# A nanobody against a greasy, acidic loop

How do you grip a surface that is both oily and charged? Our site is mostly loop, flanked by helix and strand, with methionines, leucines and aromatic rings interspersed among aspartates. A binder has to cover the hydrocarbon without stranding those charges away from water.

The target is a bacterial protein annotated as "RNA signal recognition particle 4.5S RNA". Despite the name, it is a chain of amino acids: MAKYVDGFVIKVKKKNMPAYKKMAKLGKKIWLEYGALDYYECAADEFVPWGQGFPKMCNLKKDETILFSFIVYKSKAHRNKVNEKVHADPRMNLDNYDMPFDPKGFALAGFNVLMSK

We start from this nanobody: QVQLVESGGGLVQAGGSLRLSCAASGRTDSIKYSGWFRQAPGKEREFVAAITWSKGKTYYADSVKGRFTISRDNAKNTVYLQMNSLKPEDTAVYYCAAAVHGSLYVFLPEYYSYWGQGTQVTVSS

The predicted pose of the binder on its target:
């Protein structure tokens, strides 16, 4: 079976990056504990100056940056089992943190891995 | 195993107020957070507000911040949406939803397990 990826593109206000990193650290721990193969949080560094580009496609503002994050699984079925356990975990407690990004600036999709090592 | 019933919708002039209620019954001890979503004709369903059942922490879409207040009465298993300073753009069917699992993604409808049938809110100019 092909590997599977949950991919995220998230606009985050630069001032909220410390809060985002704190949430991401917990997410990384929990997803990996339940068997995700890999977990990446990547902050934007450089944008290519041609084509439509990430800033224009995301309607990025000057006080914002982009996170490109992804979680790798053995298969879609594995991803579904891992996510079921992650979302049921008591540490996923919304009472303990503020959401560091706007819902309108959040994109999530599942991806089939076409090729990898 | 959770049933949700909305009430309080109706017709109101711009600038007016309405209070929506969402009564939960059944296995309400399983609910982690409740949310309000809305859908205008020809548009996608959008997040409005959410509240956790444990500590009452609240979340709002930017479009309603300062005008809408979500609250809960755990003794009555009821969640409210107080809508003030209503605008014609708030016209929509409003849906109550409940989630039985935690999630970082309080604004995504797919993480809500139970849904009400919706209540119409119409704001005239």

Numbering is sequential along each chain, not an antibody scheme. Every structure and outcome here is computed from predicted complexes, and none is measured.

At the start, the nanobody's CDR2 faces target residues L94 through M99, while its CDR3 reaches from target H87 to target F106. Each round applies mutations to the current lead and compares the two.

## Round 1: H101→Y + S103→I + Y105→V + V106→F

Predicted binding by this CDR3 variant trails that of the starting design. In the lead, binder H101 rests on target H87, S103 grazes the same area, Y105 lies against target F8 and F106, and V106 touches target L94. The variant has no reliable pose. Added bulk may crowd the loop, but we cannot single out a mutation.

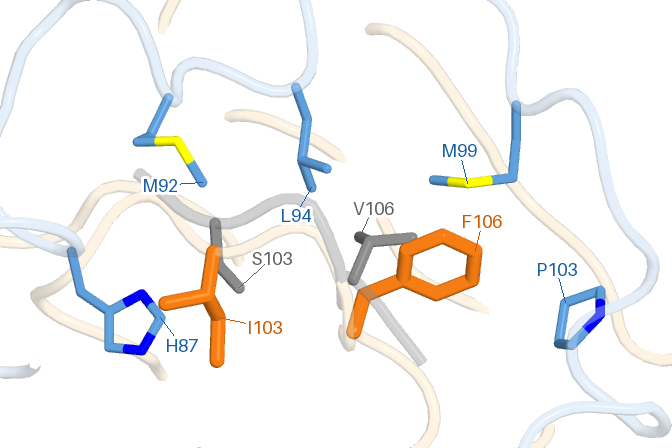
S103→I and V106→F near target H87, M92 and L94, with old side chains gray, new ones orange and target residues blue. These views use one predicted model apiece and draw its polar contacts as dashes; the text counts only contacts that most of the models share.

## Round 2: Y33→F + G56→V + G102→L + Y105→W

We annotate this set as affinity-reducing in the prediction. Binder Y33, in CDR1, leans on target L94, and G56, in CDR2, has no lasting contact. G102 makes a backbone hydrogen bond with target H87. The variant cannot be placed confidently, perhaps because leucine fits that close approach poorly, or because tryptophan is too large beside target F106.

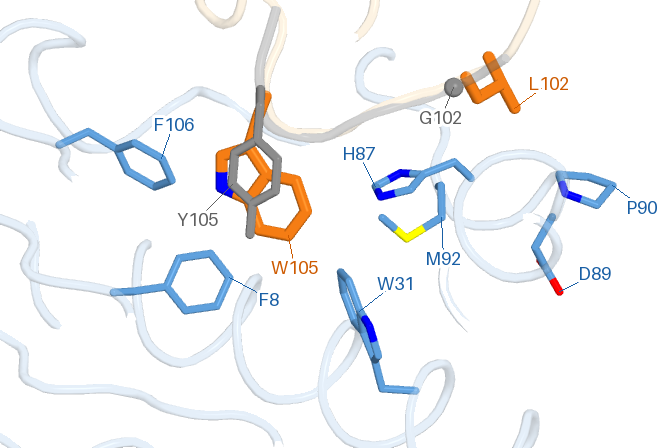
Y105→W and G102→L, with target F8, H87, M92 and F106.

## Round 3: Y59→M + F107→H

This pair likely leaves complex formation about unchanged. In CDR2, methionine gives up the hydrogen bonds from binder Y59 to the backbone of target L94 and Y97, but packs against target L94 and M99. In CDR3, histidine keeps the phenylalanine's neighbors: target M99, F101, P103 and F106. Elsewhere, binder S103 gains a backbone bond with target M92, and T52 loses target L94.

A flat ring may suffice at 107, although the two effects could also cancel. We keep the starting design.

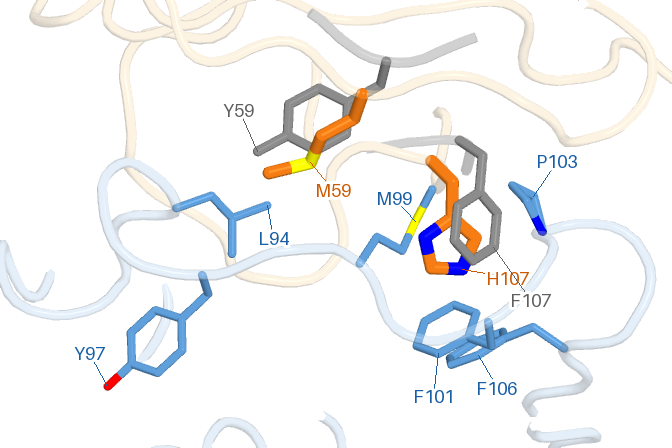
F107→H and Y59→M among target L94, Y97, M99, F101, P103 and F106.

## Round 4: F107→Y + L108→W

The predicted classification for this mutant is affinity-reducing. Binder F107 occupies that hydrophobic patch, and binder L108 adjoins it at target F106. Both replacements are larger, and no dependable pose emerges. There may be little room for an extra hydroxyl or an indole.

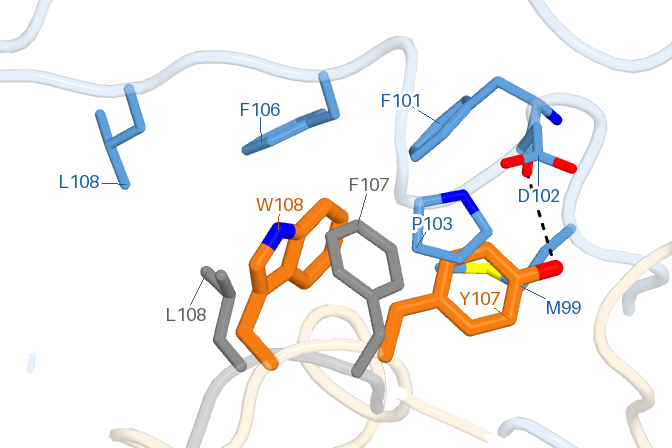
F107→Y and L108→W beside target M99, F101, P103 and F106.

## Round 5: Y59→F + F107→I

Modelled binding by this variant falls behind the lead's. Phenylalanine removes the hydroxyl that bonds to the target backbone, and isoleucine swaps a flat ring for a branched chain. The pose becomes uncertain. Since round 3 tolerates losing that hydroxyl, suspicion leans toward the isoleucine.

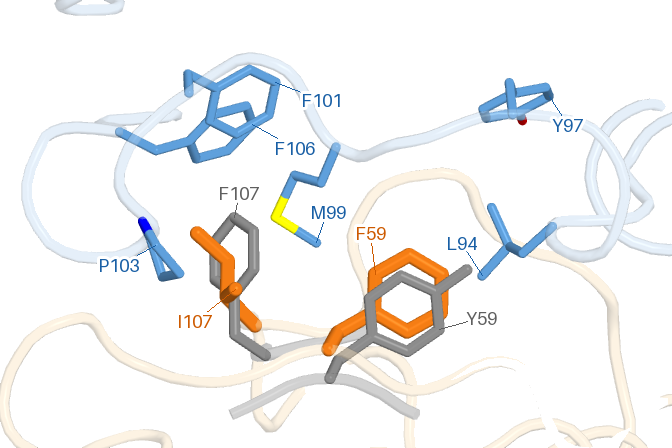
F107→I and Y59→F, with target L94, Y97, M99 and F106.

## Round 6: F107→L + L108→M

Our annotation for this pair is a predicted loss of affinity. Both side chains stay hydrophobic, yet their packing around target F106 gives way to an unresolved pose. Greasiness alone seems insufficient, so shape probably matters.

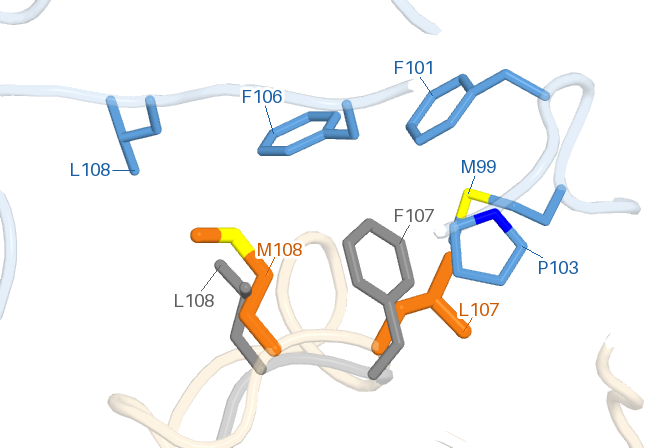
F107→L and L108→M near target M99, F101, P103 and F106.

## Round 7: G102→E + Y105→H

These mutations likely disfavor complex formation, and strongly. Glutamate puts a charge where glycine bonds with target H87, not far from target D89. Histidine brings a more polar ring to target F8 and F106. Either could be costly, and we have no trustworthy pose to tell us which.

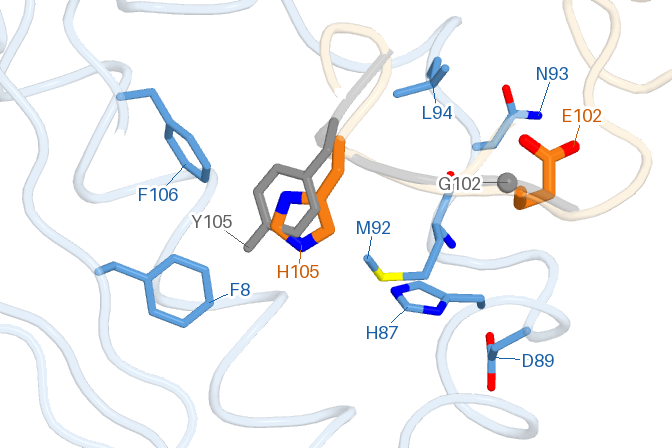
Y105→H and G102→E, with target F8, H87, D89 and F106.

## Round 8: Y59→Q + Y105→M

This mutant is classified as strongly affinity-enhancing in the prediction. Binder Q59 keeps the contact with target M99 without the tyrosine's backbone bonds. M105 keeps target F106 and lets go of target F8.

The surroundings shift too. Binder E46 gains a salt bridge with target K104, K55 a hydrogen bond to target N96, and K57 packing on target L94. Meanwhile, binder Y33 and T52 lose target L94, and G102 loses its backbone bond. Shedding two bulky rings may let the nanobody settle differently. We carry both mutations forward.

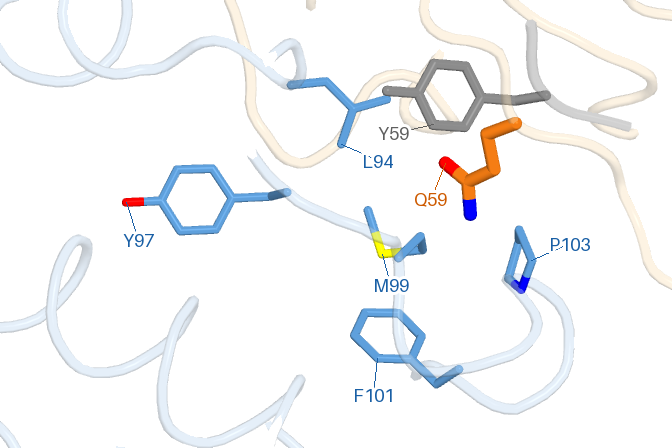
Y59→Q beside target L94, Y97 and M99.

## Round 9: S103→R + V106→A + F107→M + Y111→F

Predicted binding by this variant lags far behind the new lead's. Binder S103 now bonds with the backbone of target M92, where arginine may be too long. Alanine offers less surface to target L94, methionine removes the ring at 107, and binder Y111, against target H87, loses its hydroxyl. No convincing pose remains to apportion the blame.

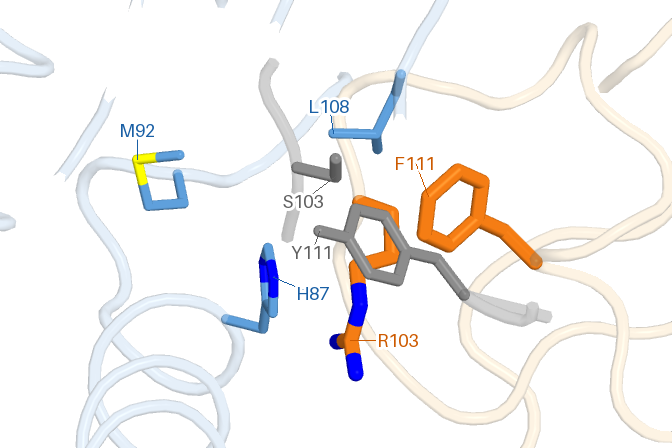
S103→R and Y111→F, with target H87, M92 and L108.

## Round 10: K55→D + S103→N + L104→R + F107→Y

We annotate this set as sharply reducing predicted affinity. Binder K55 lies against target D95, so aspartate would bring like charges together. Binder L104 nestles among target L26, M92, N93 and Y97, a poor home for arginine's charge. Those are plausible causes, but 103 and 107 also change, and the pose is undetermined.

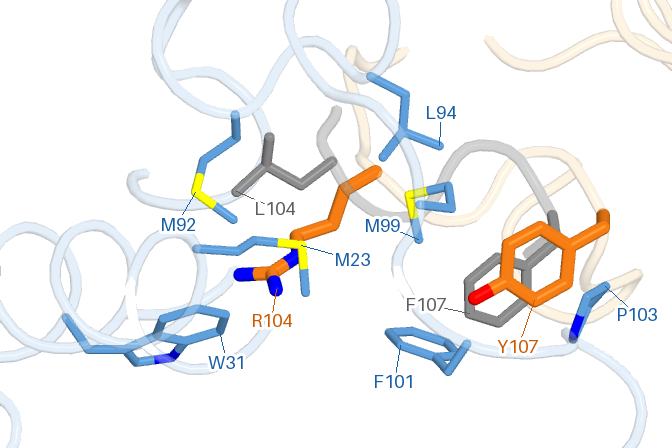
L104→R and F107→Y among target M23, M92, L94, M99 and F101.

## Round 11: S54→L + K55→F

This CDR2 pair likely weighs heavily against complex formation. Binder S54 hydrogen-bonds to target D95, and K55 to target N96. Neither new side chain can do that, and the complex has no settled arrangement. Covering a carboxylate with hydrocarbon probably strips its water without compensation.

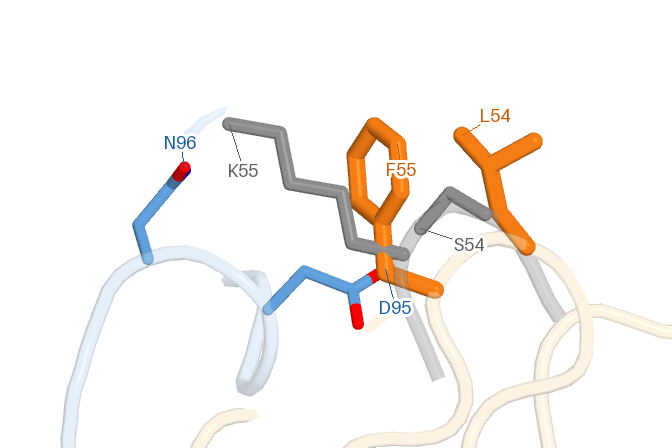
K55→F and S54→L beside target D95 and N96.

## Round 12: Q59→V + M105→V

The computed classification here is affinity-enhancing. Binder V59 still touches target M99, while V105 reaches target F101 as well as F106. Binder G102 recovers its backbone bond with target H87, and K55 and K57 add bonds at target D95 and Y97. The E46 salt bridge goes, as does packing by binder K57 on target D98 and by L104 on target Y97.

Compact valines may allow closer seating. Notice that V105 also appears in round 1: a losing set does not condemn each member. Both valines join the lead.

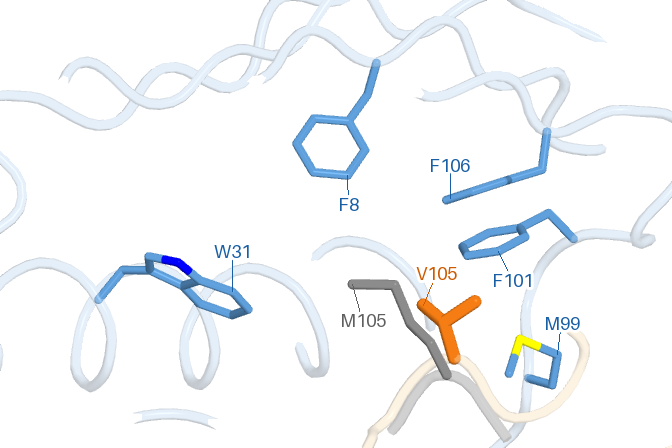
M105→V, with target F8, M99, F101 and F106.

## Round 13: S54→K + G102→I + L104→Y + V105→T

Modelled binding by this variant falls far short of the lead's. The mutations replace the serine bonded to target D95, add branching beside target H87, enlarge the leucine packed near target M23 and L26, and put a hydroxyl against target F101 and F106. With no credible pose, the cause stays open.

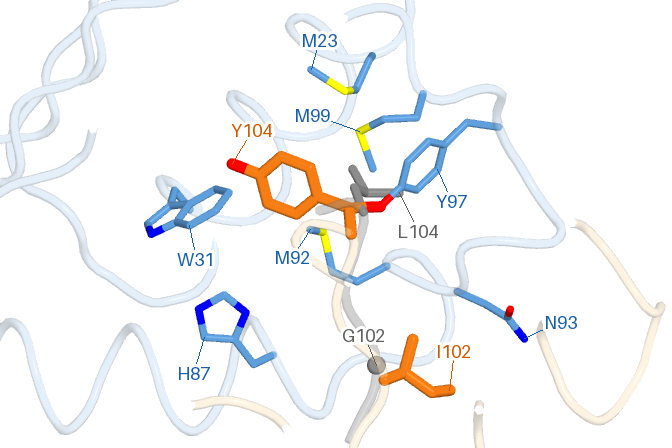
L104→Y and G102→I near target M23, H87, M92 and Y97.

## Round 14: F107→E + Y111→F

The annotation for this pair is a large predicted drop in affinity. Glutamate would put a negative charge into the hydrophobic patch, next to target D102. That seems a likelier problem than losing the hydroxyl of binder Y111 beside target H87, though no firm pose confirms it.

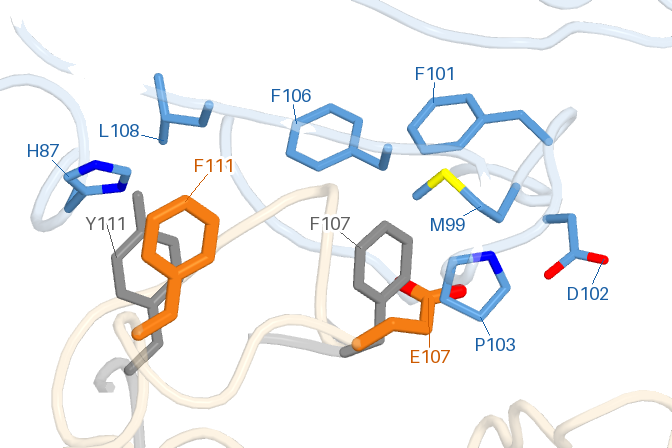
F107→E and Y111→F, with target H87, F101, D102 and F106.

## Round 15: K32→I + H101→K + G102→P + S103→T

This set likely favors complex formation. Binder I32, in CDR1, only brushes target N93, and K101, like the histidine before it, only brushes target H87. T103 keeps the backbone bond with target M92, and binder Y111 gains a hydrogen bond to target H87.

The conspicuous change is binder P102. It loses glycine's backbone-to-backbone bond, keeps another hydrogen bond to target H87, and packs along target H87, A88, D89, P90 and M92. Its compact ring may fit where leucine, glutamate and isoleucine do not, though nothing isolates its contribution. All four mutations go forward.

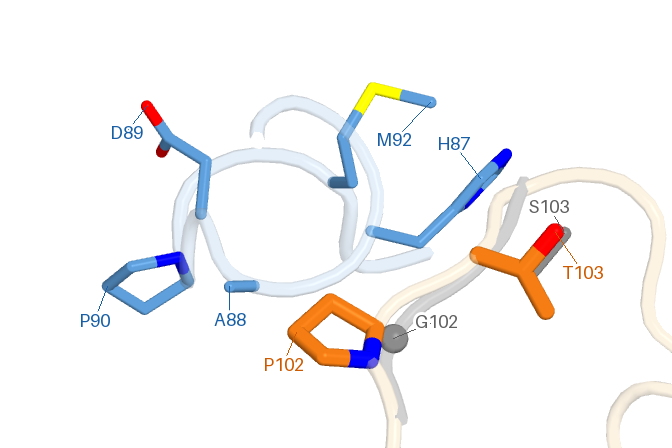
G102→P and S103→T against target H87, A88, D89, P90 and M92.

## Round 16: V59→Y + P102→N + T103→S + S113→N

The prediction classifies this mutant as strongly affinity-reducing. Binder Y59 again bonds to the backbone of target L94, and N102 bonds to target H87 and D89, but retains packing only with target M92. S103 loses threonine's backbone bond, and position 113, in CDR3, stays out of contact.

Binder Y33 and T52 regain target L94. L104 trades target L26 and L94 for Y97, and Y111 loses its hydrogen bond. Apparently the new polar contacts do not repay the lost fit, and the lead stands.

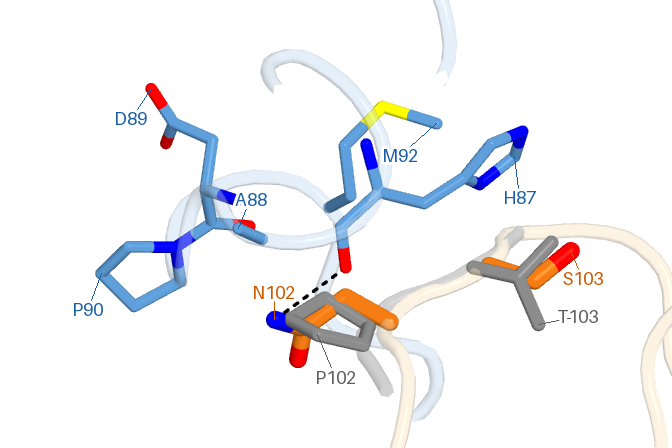
P102→N and T103→S beside target H87, D89, P90 and M92.

## The resulting design

The best design comes from round 15, with a confidently modelled interface and predicted binding far above the start's. It carries K32→I + Y59→V + H101→K + G102→P + S103→T + Y105→V.

Here is its sequence: QVQLVESGGGLVQAGGSLRLSCAASGRTDSIIYSGWFRQAPGKEREFVAAITWSKGKTVYADSVKGRFTISRDNAKNTVYLQMNSLKPEDTAVYYCAAAVKPTLVVFLPEYYSYWGQGTQVTVSS

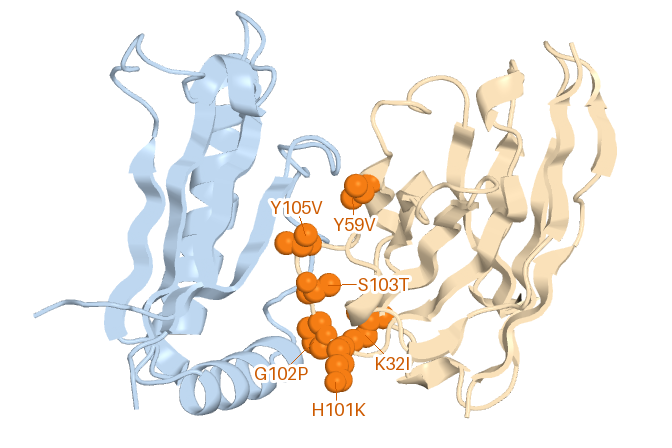
The whole final complex, target pale blue and binder pale orange, with side chains that differ from the start as orange spheres.

## What this target wants

Because mutations come in groups, these preferences are inferences. The predictions favor a closely fitted, hydrophobic CDR3. That means proline at binder 102 along target H87 through M92, and a small residue at 103 whose backbone bonds to target M92. Leucine at 104 sits among target M23, L26 and L94, with V106 also on target L94. Binder F107 fills the patch of target M99, F101, P103 and F106, supported by V105 and L108, while Y111 bonds to target H87.

For the acidic stretch, they favor a polar CDR2: binder T52 and S54 bonding to target D95, K55 to target N96, and K57 pairing with target D98. At binder 59, a compact valine against target M99 accompanies better predictions than tyrosine does.

They argue against hydrophobic or acidic side chains facing target D95, charges in the oily patches, bulky rings at binder 105, and losing the flat ring at 107. Above all, they favor close fit over simply adding hydrogen bonds.